# Side chain by side chain: a nanobody against a DsrE family protein

Our target is a DsrE family protein from Oscillospiraceae.

Target sequence: MRTIFHVSDSSKWELAIKNAIHMLNYGRDTKTDIVIEFMVNGPAVNPLNLHDETGEPVRAALQDLVKRGVNVAVSQNTLNHLGLGVKDIPSYAVVVLATALELTRRQGEGYAYIRP

Starting nanobody, numbered sequentially along the chain: QVQLQESGGGLVQPGGSLRLSCAASGFTFSDSSMSWVRQAPGEGREWVSYIDNDAEIIYYARSVKGRFTIARDNVKNTLYLLMDSLKSDDTAVYYCARNRYGFMRMSALEHWGQGTQVTVSS

Structure prediction before any mutation:
Amino acid sequence: MRTIFHVSDSSKWELAIKNAIHMLNYGRDTKTDIVIEFMVNGPAVNPLNLHDETGEPVRAALQDLVKRGVNVAVSQNTLNHLGLGVKDIPSYAVVVLATALELTRRQGEGYAYIRP
Amino acid sequence: QVQLQESGGGLVQPGGSLRLSCAASGFTFSDSSMSWVRQAPGEGREWVSYIDNDAEIIYYARSVKGRFTIARDNVKNTLYLLMDSLKSDDTAVYYCARNRYGFMRMSALEHWGQGTQVTVSS
Repeated sequence: MRTIFHVSDSSKWELAIKNAIHMLNYGRDTKTDIVIEFMVNGPAVNPLNLHDETGEPVRAALQDLVKRGVNVAVSQNTLNHLGLGVKDIPSYAVVVLATALELTRRQGEGYAYIRP
Repeated sequence: QVQLQESGGGLVQPGGSLRLSCAASGFTFSDSSMSWVRQAPGEGREWVSYIDNDAEIIYYARSVKGRFTIARDNVKNTLYLLMDSLKSDDTAVYYCARNRYGFMRMSALEHWGQGTQVTVSS
């Protein structure tokens, strides 16, 4: 079961993280293979900025999810607009060229699309 | 009007324990995510812990993970911070604060208590 969460709004992080936890717990409890990616763009990238101390709760939550096998992808286009480079975001985050390309590629690979 | 009042601070020796409480009124406590934040003398504010409205999502700063426990009682409208294995670096004023709906960021904290002093000294 493969899912890509499209997170573009900073106010949706709590819901997105909660849904991912529920899916991972379901997979653990039913022995179902669960693959989750967060595709992050727009204002939702701001809490990933390592120089934004106010985003620590989001970064801590994502670190825990990555330890459970979740992938985090960040849009290069959004990083460019924010004046951020790869060194300014957590090392667990993977930079992808553009949100639409990543979403299209993953859906072609059988990922379900969820926007929180 | 929204009110948050912290209590339970005090003087404690290294390795000791304290339990902080935060009494909430003037809003629907059971619908709100809450945080503990601390500020040491001459320092900026540091996020300590986060708990969502039903205690399903709980996170800690790396500096306190494994030593501190956040909890809530939605019947008594009270937020708690159980602090174990206290160190001198934990000396600070501790604040509880209400998170803006849907946000997990310190800059989105809407209301703050007056704080309670925790002092860890030999």

Every structure and every shift in binding we discuss comes from a computer prediction, and none is measured at the bench.

## 1. I57L/R105G

We begin with two changes to the binder, I57L in CDR2 and R105G in CDR3, and the modelled interaction gets much stronger. The starting nanobody cannot be placed reliably on the target, so we have no old contacts to compare. Now L57 rests against target I17 and K18, while G105 only grazes target T54, P57 and V58. Leucine may suit that patch, and losing a bulky arginine may let the loop settle, but we cannot divide the credit. This mutant becomes our template, the best design so far, on which we build.

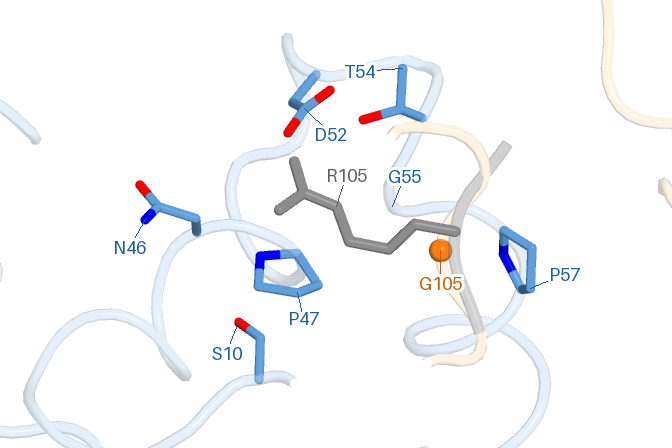
R105G near target T54, G55 and P57, with the old side chain in gray, the new residue in orange and the target's residues in blue. Here and below, any dashes link polar atoms that lie close in one sampled model; the text counts only contacts that most of the models share.

## 2. M104Y/M106A

Replacing two CDR3 methionines, M104Y/M106A, is predicted to diminish binding sharply. In the template, M104 nestles among target W13, E14, I17 and P57. Tyrosine lies instead against target S10, N46, P47, T54 and G55, and hydrogen bonds to target D52. Alanine gives up M106's packing and backbone hydrogen bond with target T54. Binder F103 also shifts, and G102 loses its backbone bond to target E14, so the whole loop seems to be rearranged. We keep both methionines.

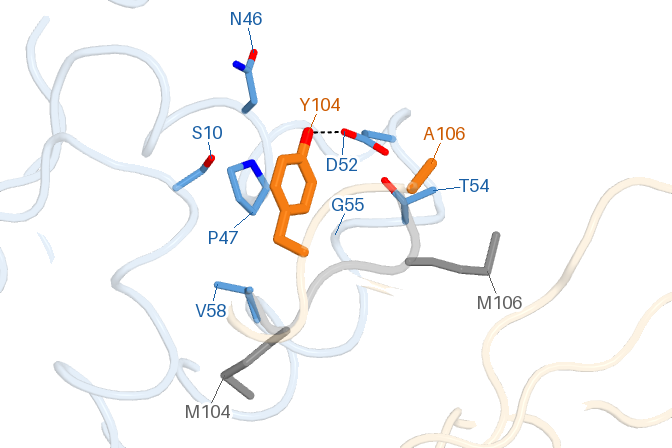
M104Y/M106A with target S10, N46, P47, D52 and T54.

## 3. G102H

G102H, also in CDR3, scores far below the template. Glycine makes a hydrogen bond from its own backbone to the backbone of target E14. Histidine loses that bond and merely brushes target S11, W13 and E14. Two backbones must come close to pair, and that is probably easiest without a side chain.

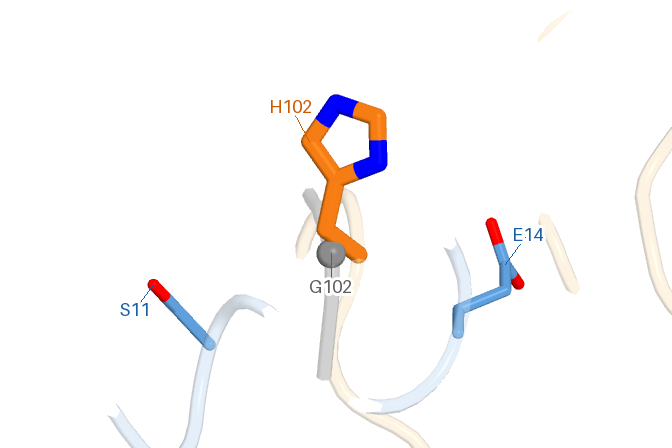
G102H beside target S11 and E14.

## 4. D52S

Over in CDR2, D52S leaves predicted binding about the same. The binder's aspartate packs against target K18 and forms a salt bridge with it, whereas serine has only glancing contact with K18 and E14. So this salt bridge appears dispensable, perhaps because binder D54 also pairs with that lysine. The template keeps D52.

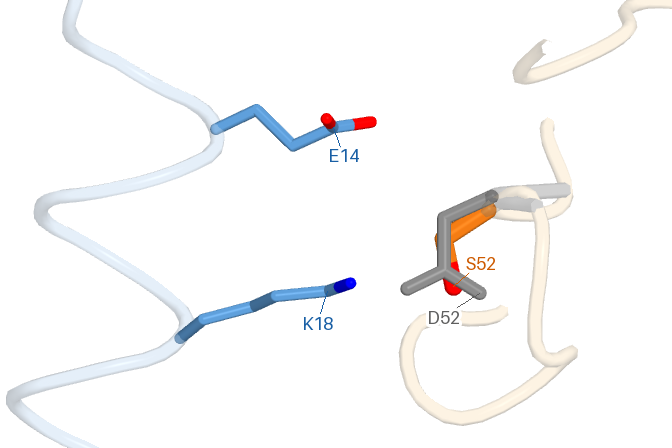
D52S beside target E14 and K18.

## 5. G102S

Back in CDR3, G102S is computed to be highly unfavorable. Serine does lean on target E14, but the backbone hydrogen bond that glycine makes there is gone. Notice that touching the same residue does not seem to substitute for that bond. Glycine stays.

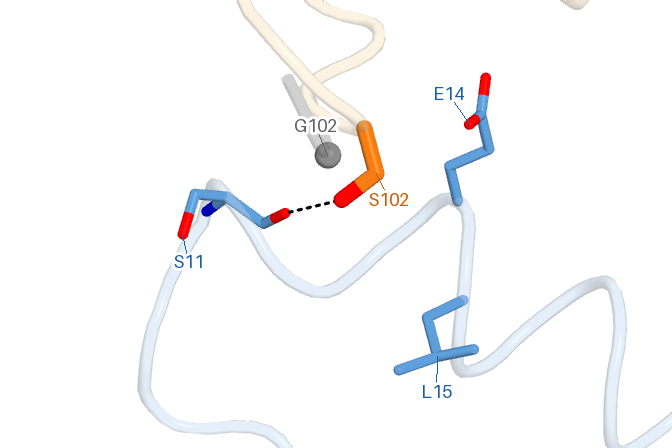
G102S with target S11, E14 and L15.

## 6. M104P

With M104P, the modelled interaction gets much weaker. We go from a methionine that contacts target W13, E14, I17 and P57 to a nanobody with no dependable placement at all. Proline removes the long hydrophobic side chain and constrains the backbone, and either could be responsible.

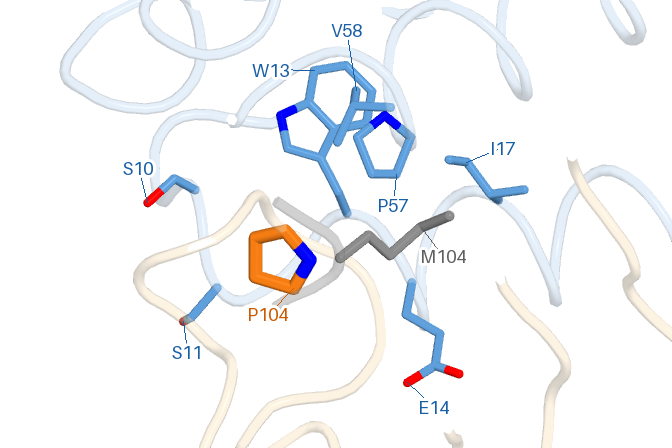
M104P with target W13, E14, I17 and P57.

## 7. Y101K

Y101K, in the same loop, is predicted to boost binding. The contacts do not tell us why: tyrosine and lysine each just skim target S11, and the new positive charge forms no salt bridge with the target. We carry K101 forward in the template.

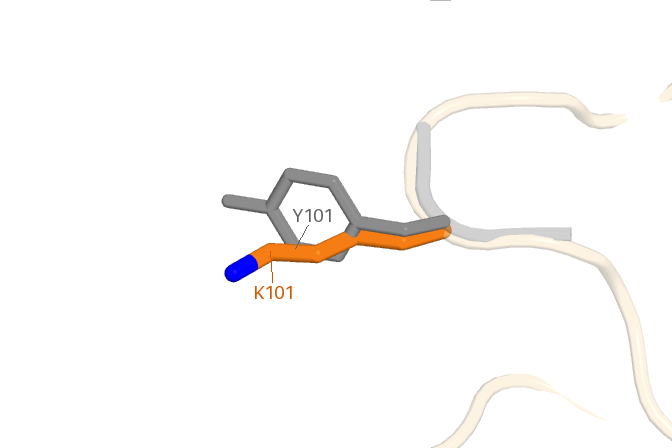
Y101K, with no target residue near enough to be drawn.

## 8. G102A

Now take G102A, which is expected to hurt binding badly. Alanine adds only a methyl group, yet the backbone hydrogen bond to target E14 disappears, leaving faint contact with S11 and E14. The loop may depend on the close approach or the backbone flexibility that glycine allows. The template is unchanged.

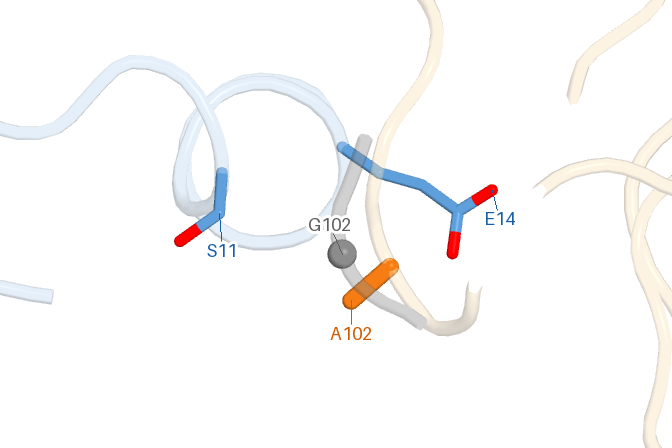
G102A next to target S11 and E14.

## 9. Y59F/K101F

Y59F/K101F puts a phenylalanine into both CDR2 and CDR3, and it scores far below the template. Binder Y59 lies along target A60, A61 and D64; without its hydroxyl, the ring keeps only the latter two. F101 loses even the light touch of lysine on target S11. Binder E56 gains a salt bridge to target K18, evidently not enough to compensate. We cannot say which change costs more, and we take neither.

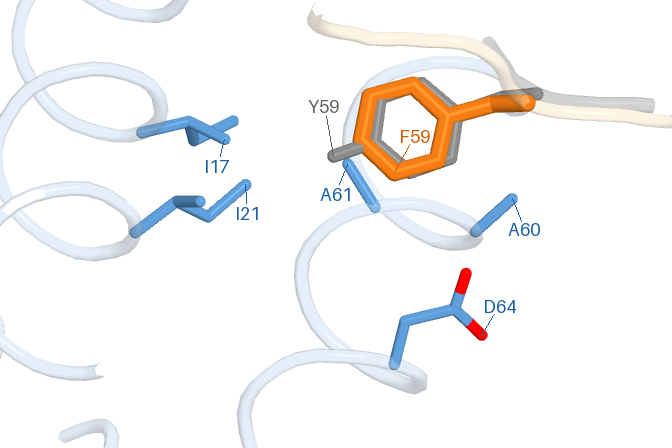
Y59F with target A60, A61 and D64.

## 10. F103L

For F103L in CDR3, predicted binding diminishes steeply. Leucine sits against target S10 and S11, just as phenylalanine does. Elsewhere, binder M104 picks up target V58, and the binder's framework residue W47 loses target A60. These small shifts hardly explain so large a drop, though a flat aromatic ring may seat the loop better than a branched chain. We stay with F103.

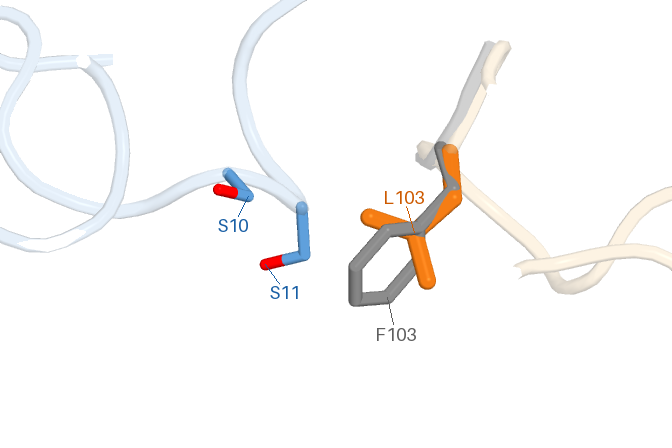
F103L beside target S10 and S11.

## 11. Y59N

The CDR2 change Y59N is computed to be unfavorable. Where tyrosine spans target A60, A61 and D64, asparagine reaches only A61. Alanines leave a fairly flat, nonpolar face on a helix, and a broad ring plausibly covers it better than a short polar amide. Tyrosine remains in the template.

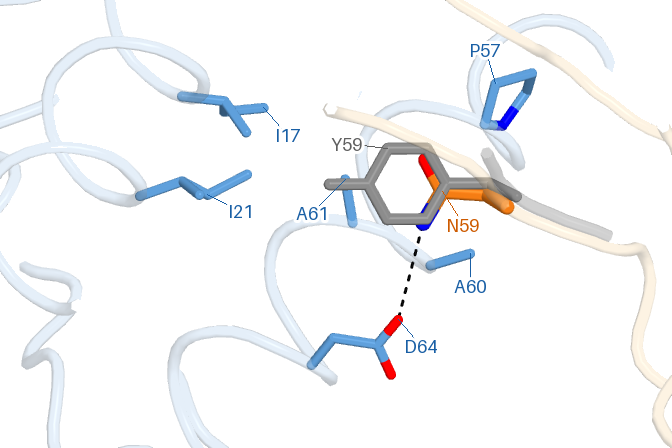
Y59N with target P57, A60, A61 and D64.

## 12. E56L

E56L, in the binder's CDR2, scores about level with the template. Glutamate lies against target K18 and H22 and hydrogen bonds to the histidine. Leucine gives up that bond but keeps both neighbors and adds target I21, which binder L57 now reaches too. This looks like an even trade of polar contact for hydrophobic contact, and we keep the glutamate.

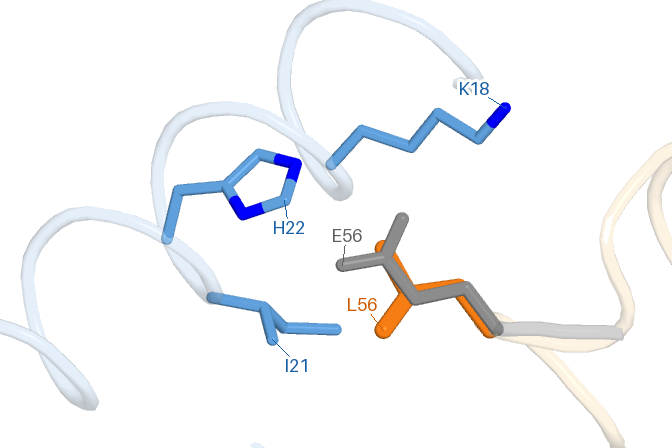
E56L with target K18, I21 and H22.

## 13. L57N

Next door, L57N makes the modelled interaction far weaker. Leucine presses against target I17 and K18, while asparagine makes only marginal contact with K18 and I21. The two side chains are similar in size, so the likely issue is polarity: an amide is a poor partner for an isoleucine and the hydrocarbon stem of a lysine. L57 stays.

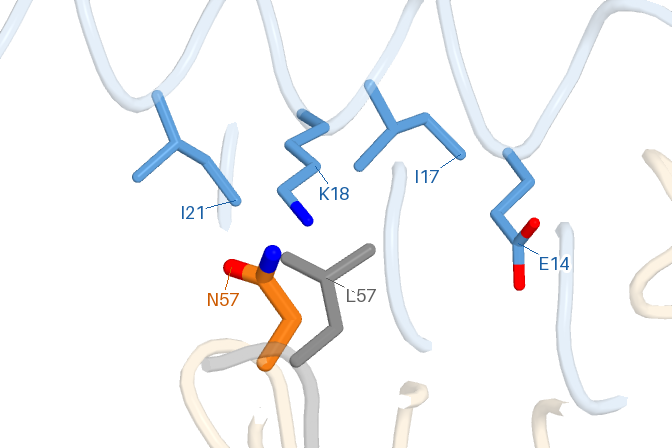
L57N with target I17, K18 and I21.

## 14. M104N

In CDR3, M104N is expected to hurt binding severely. As with proline, the complex no longer has a trustworthy arrangement. Asparagine does not lock the backbone, so the two results together point toward the loss of methionine's nonpolar reach to target W13, I17 and P57. We retain M104.

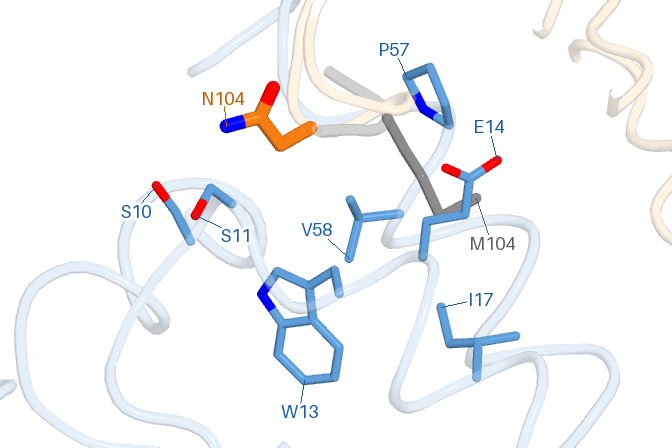
M104N with target W13, E14, I17 and P57.

## 15. S107D

Further along CDR3, S107D is computed to be favorable. Serine and aspartate both rest on target T54, and no new hydrogen bond or salt bridge to the target appears, so the contacts leave this gain unexplained. D107 joins the template.

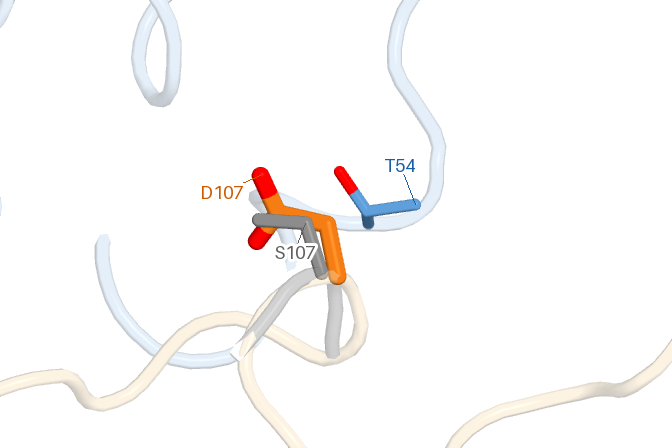
S107D beside target T54.

## 16. F103Y

F103Y makes essentially no difference to predicted binding. Tyrosine covers target S10 and S11 as phenylalanine does. Compare that with leucine, and we can infer that the aromatic ring matters here, while an added hydroxyl is simply tolerated. The template keeps phenylalanine.

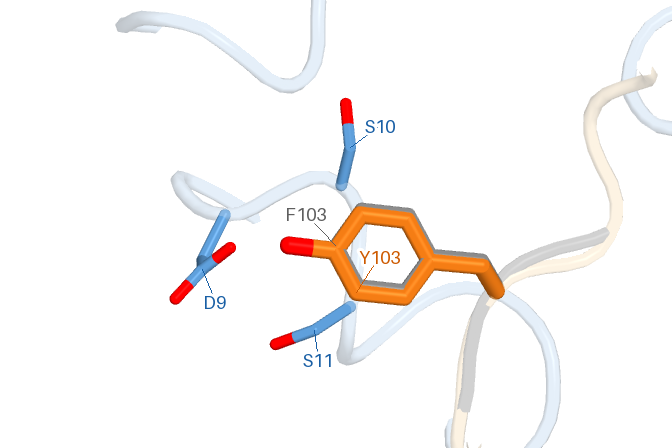
F103Y with target D9, S10 and S11.

## 17. N53D/G102Y

N53D/G102Y, spanning CDR2 and CDR3, scores below the template. Unlike the other replacements for G102, tyrosine keeps the backbone bond to target E14. It even adds hydrogen bonding to target W13 and E14, and packs against S11. So a side chain here does not always prevent backbone pairing.

But look at the surroundings. Binder N53, which only grazes target K18, becomes an acid close to target E14, and binder D52 now sits near that negative charge too. Binder S33 and Y50 lose their hydrogen bonds to E14, and binder D54 loses its salt bridge to K18. In return, binder R45 pairs with target E53, and Y50 meets target P57. Charge repulsion is a plausible cost, but neither change is tested alone. We adopt neither.

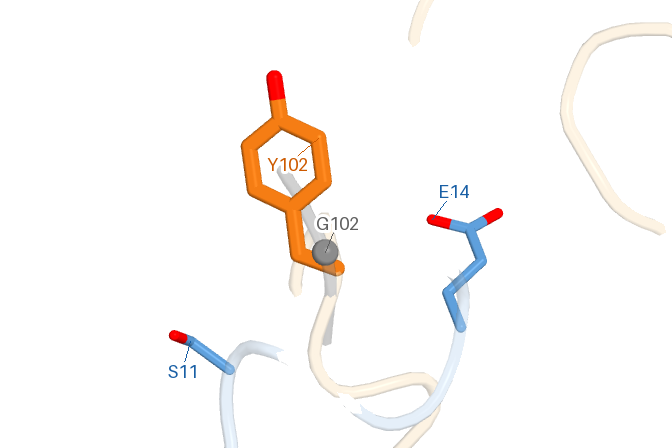
G102Y beside target S11 and E14.

## 18. Y50R/M106Q

Combining Y50R in CDR2 with M106Q in CDR3 is predicted to diminish binding greatly. Arginine replaces tyrosine's hydrogen bond to target E14 with a salt bridge, and glutamine preserves methionine's packing and backbone bond with target T54. The visible losses lie elsewhere: binder L57 comes away from target I17, and binder Y59 from target A60. The pair may disturb how CDR2 sits, although we cannot assign that to one change. The template stands.

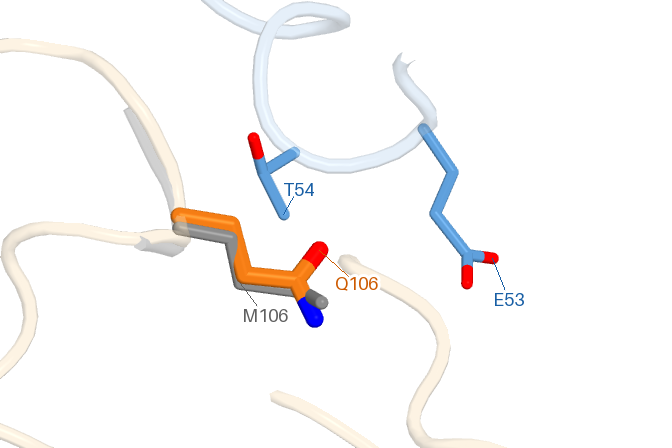
M106Q beside target E53 and T54.

## What this target wants from a binder

The highest-ranked design in our series is I57L/Y101K/R105G/S107D. It scores far above the starting nanobody, and its interface is predicted with confidence.

Its sequence: QVQLQESGGGLVQPGGSLRLSCAASGFTFSDSSMSWVRQAPGEGREWVSYIDNDAELIYYARSVKGRFTIARDNVKNTLYLLMDSLKSDDTAVYYCARNRKGFMGMDALEHWGQGTQVTVSS

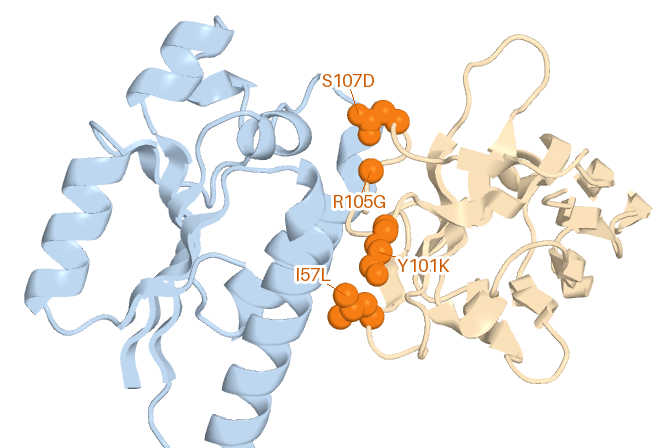
The whole final complex, with the target in pale blue, the binder in pale orange and the side chains that differ from the start as orange spheres.

So what do the predictions favor? In CDR3, they favor glycine at 102, paired backbone to backbone with target E14, an aromatic ring at 103 over target S10 and S11, and methionine at 104 against target W13, E14, I17 and P57. Binder M106 bonds to the backbone of target T54, though neither it nor G105 is tested alone. Lysine at 101 and aspartate at 107 are each expected to help, for reasons we cannot read from the contacts.

In CDR2, they favor leucine at 57 on target I17 and K18, and tyrosine at 59 over target A60 and A61. Around these, binder S33 and Y50 hydrogen bond to target E14, and binder D52, D54 and E56 form salt bridges with target K18. That acidic cluster has some give, since serine at 52 or leucine at 56 is tolerated. The framework contributes too, with W47 against target E56, P57 and A60, and K65 paired with target D64.

The predictions disfavor replacing G102 or M104, losing the ring at 103, and putting a short polar side chain at 57 or 59. More tentatively, they argue against extra negative charge beside target E14. And be wary of judging a mutant by a new salt bridge: in this series, gaining one does not rescue predicted binding when other contacts are lost.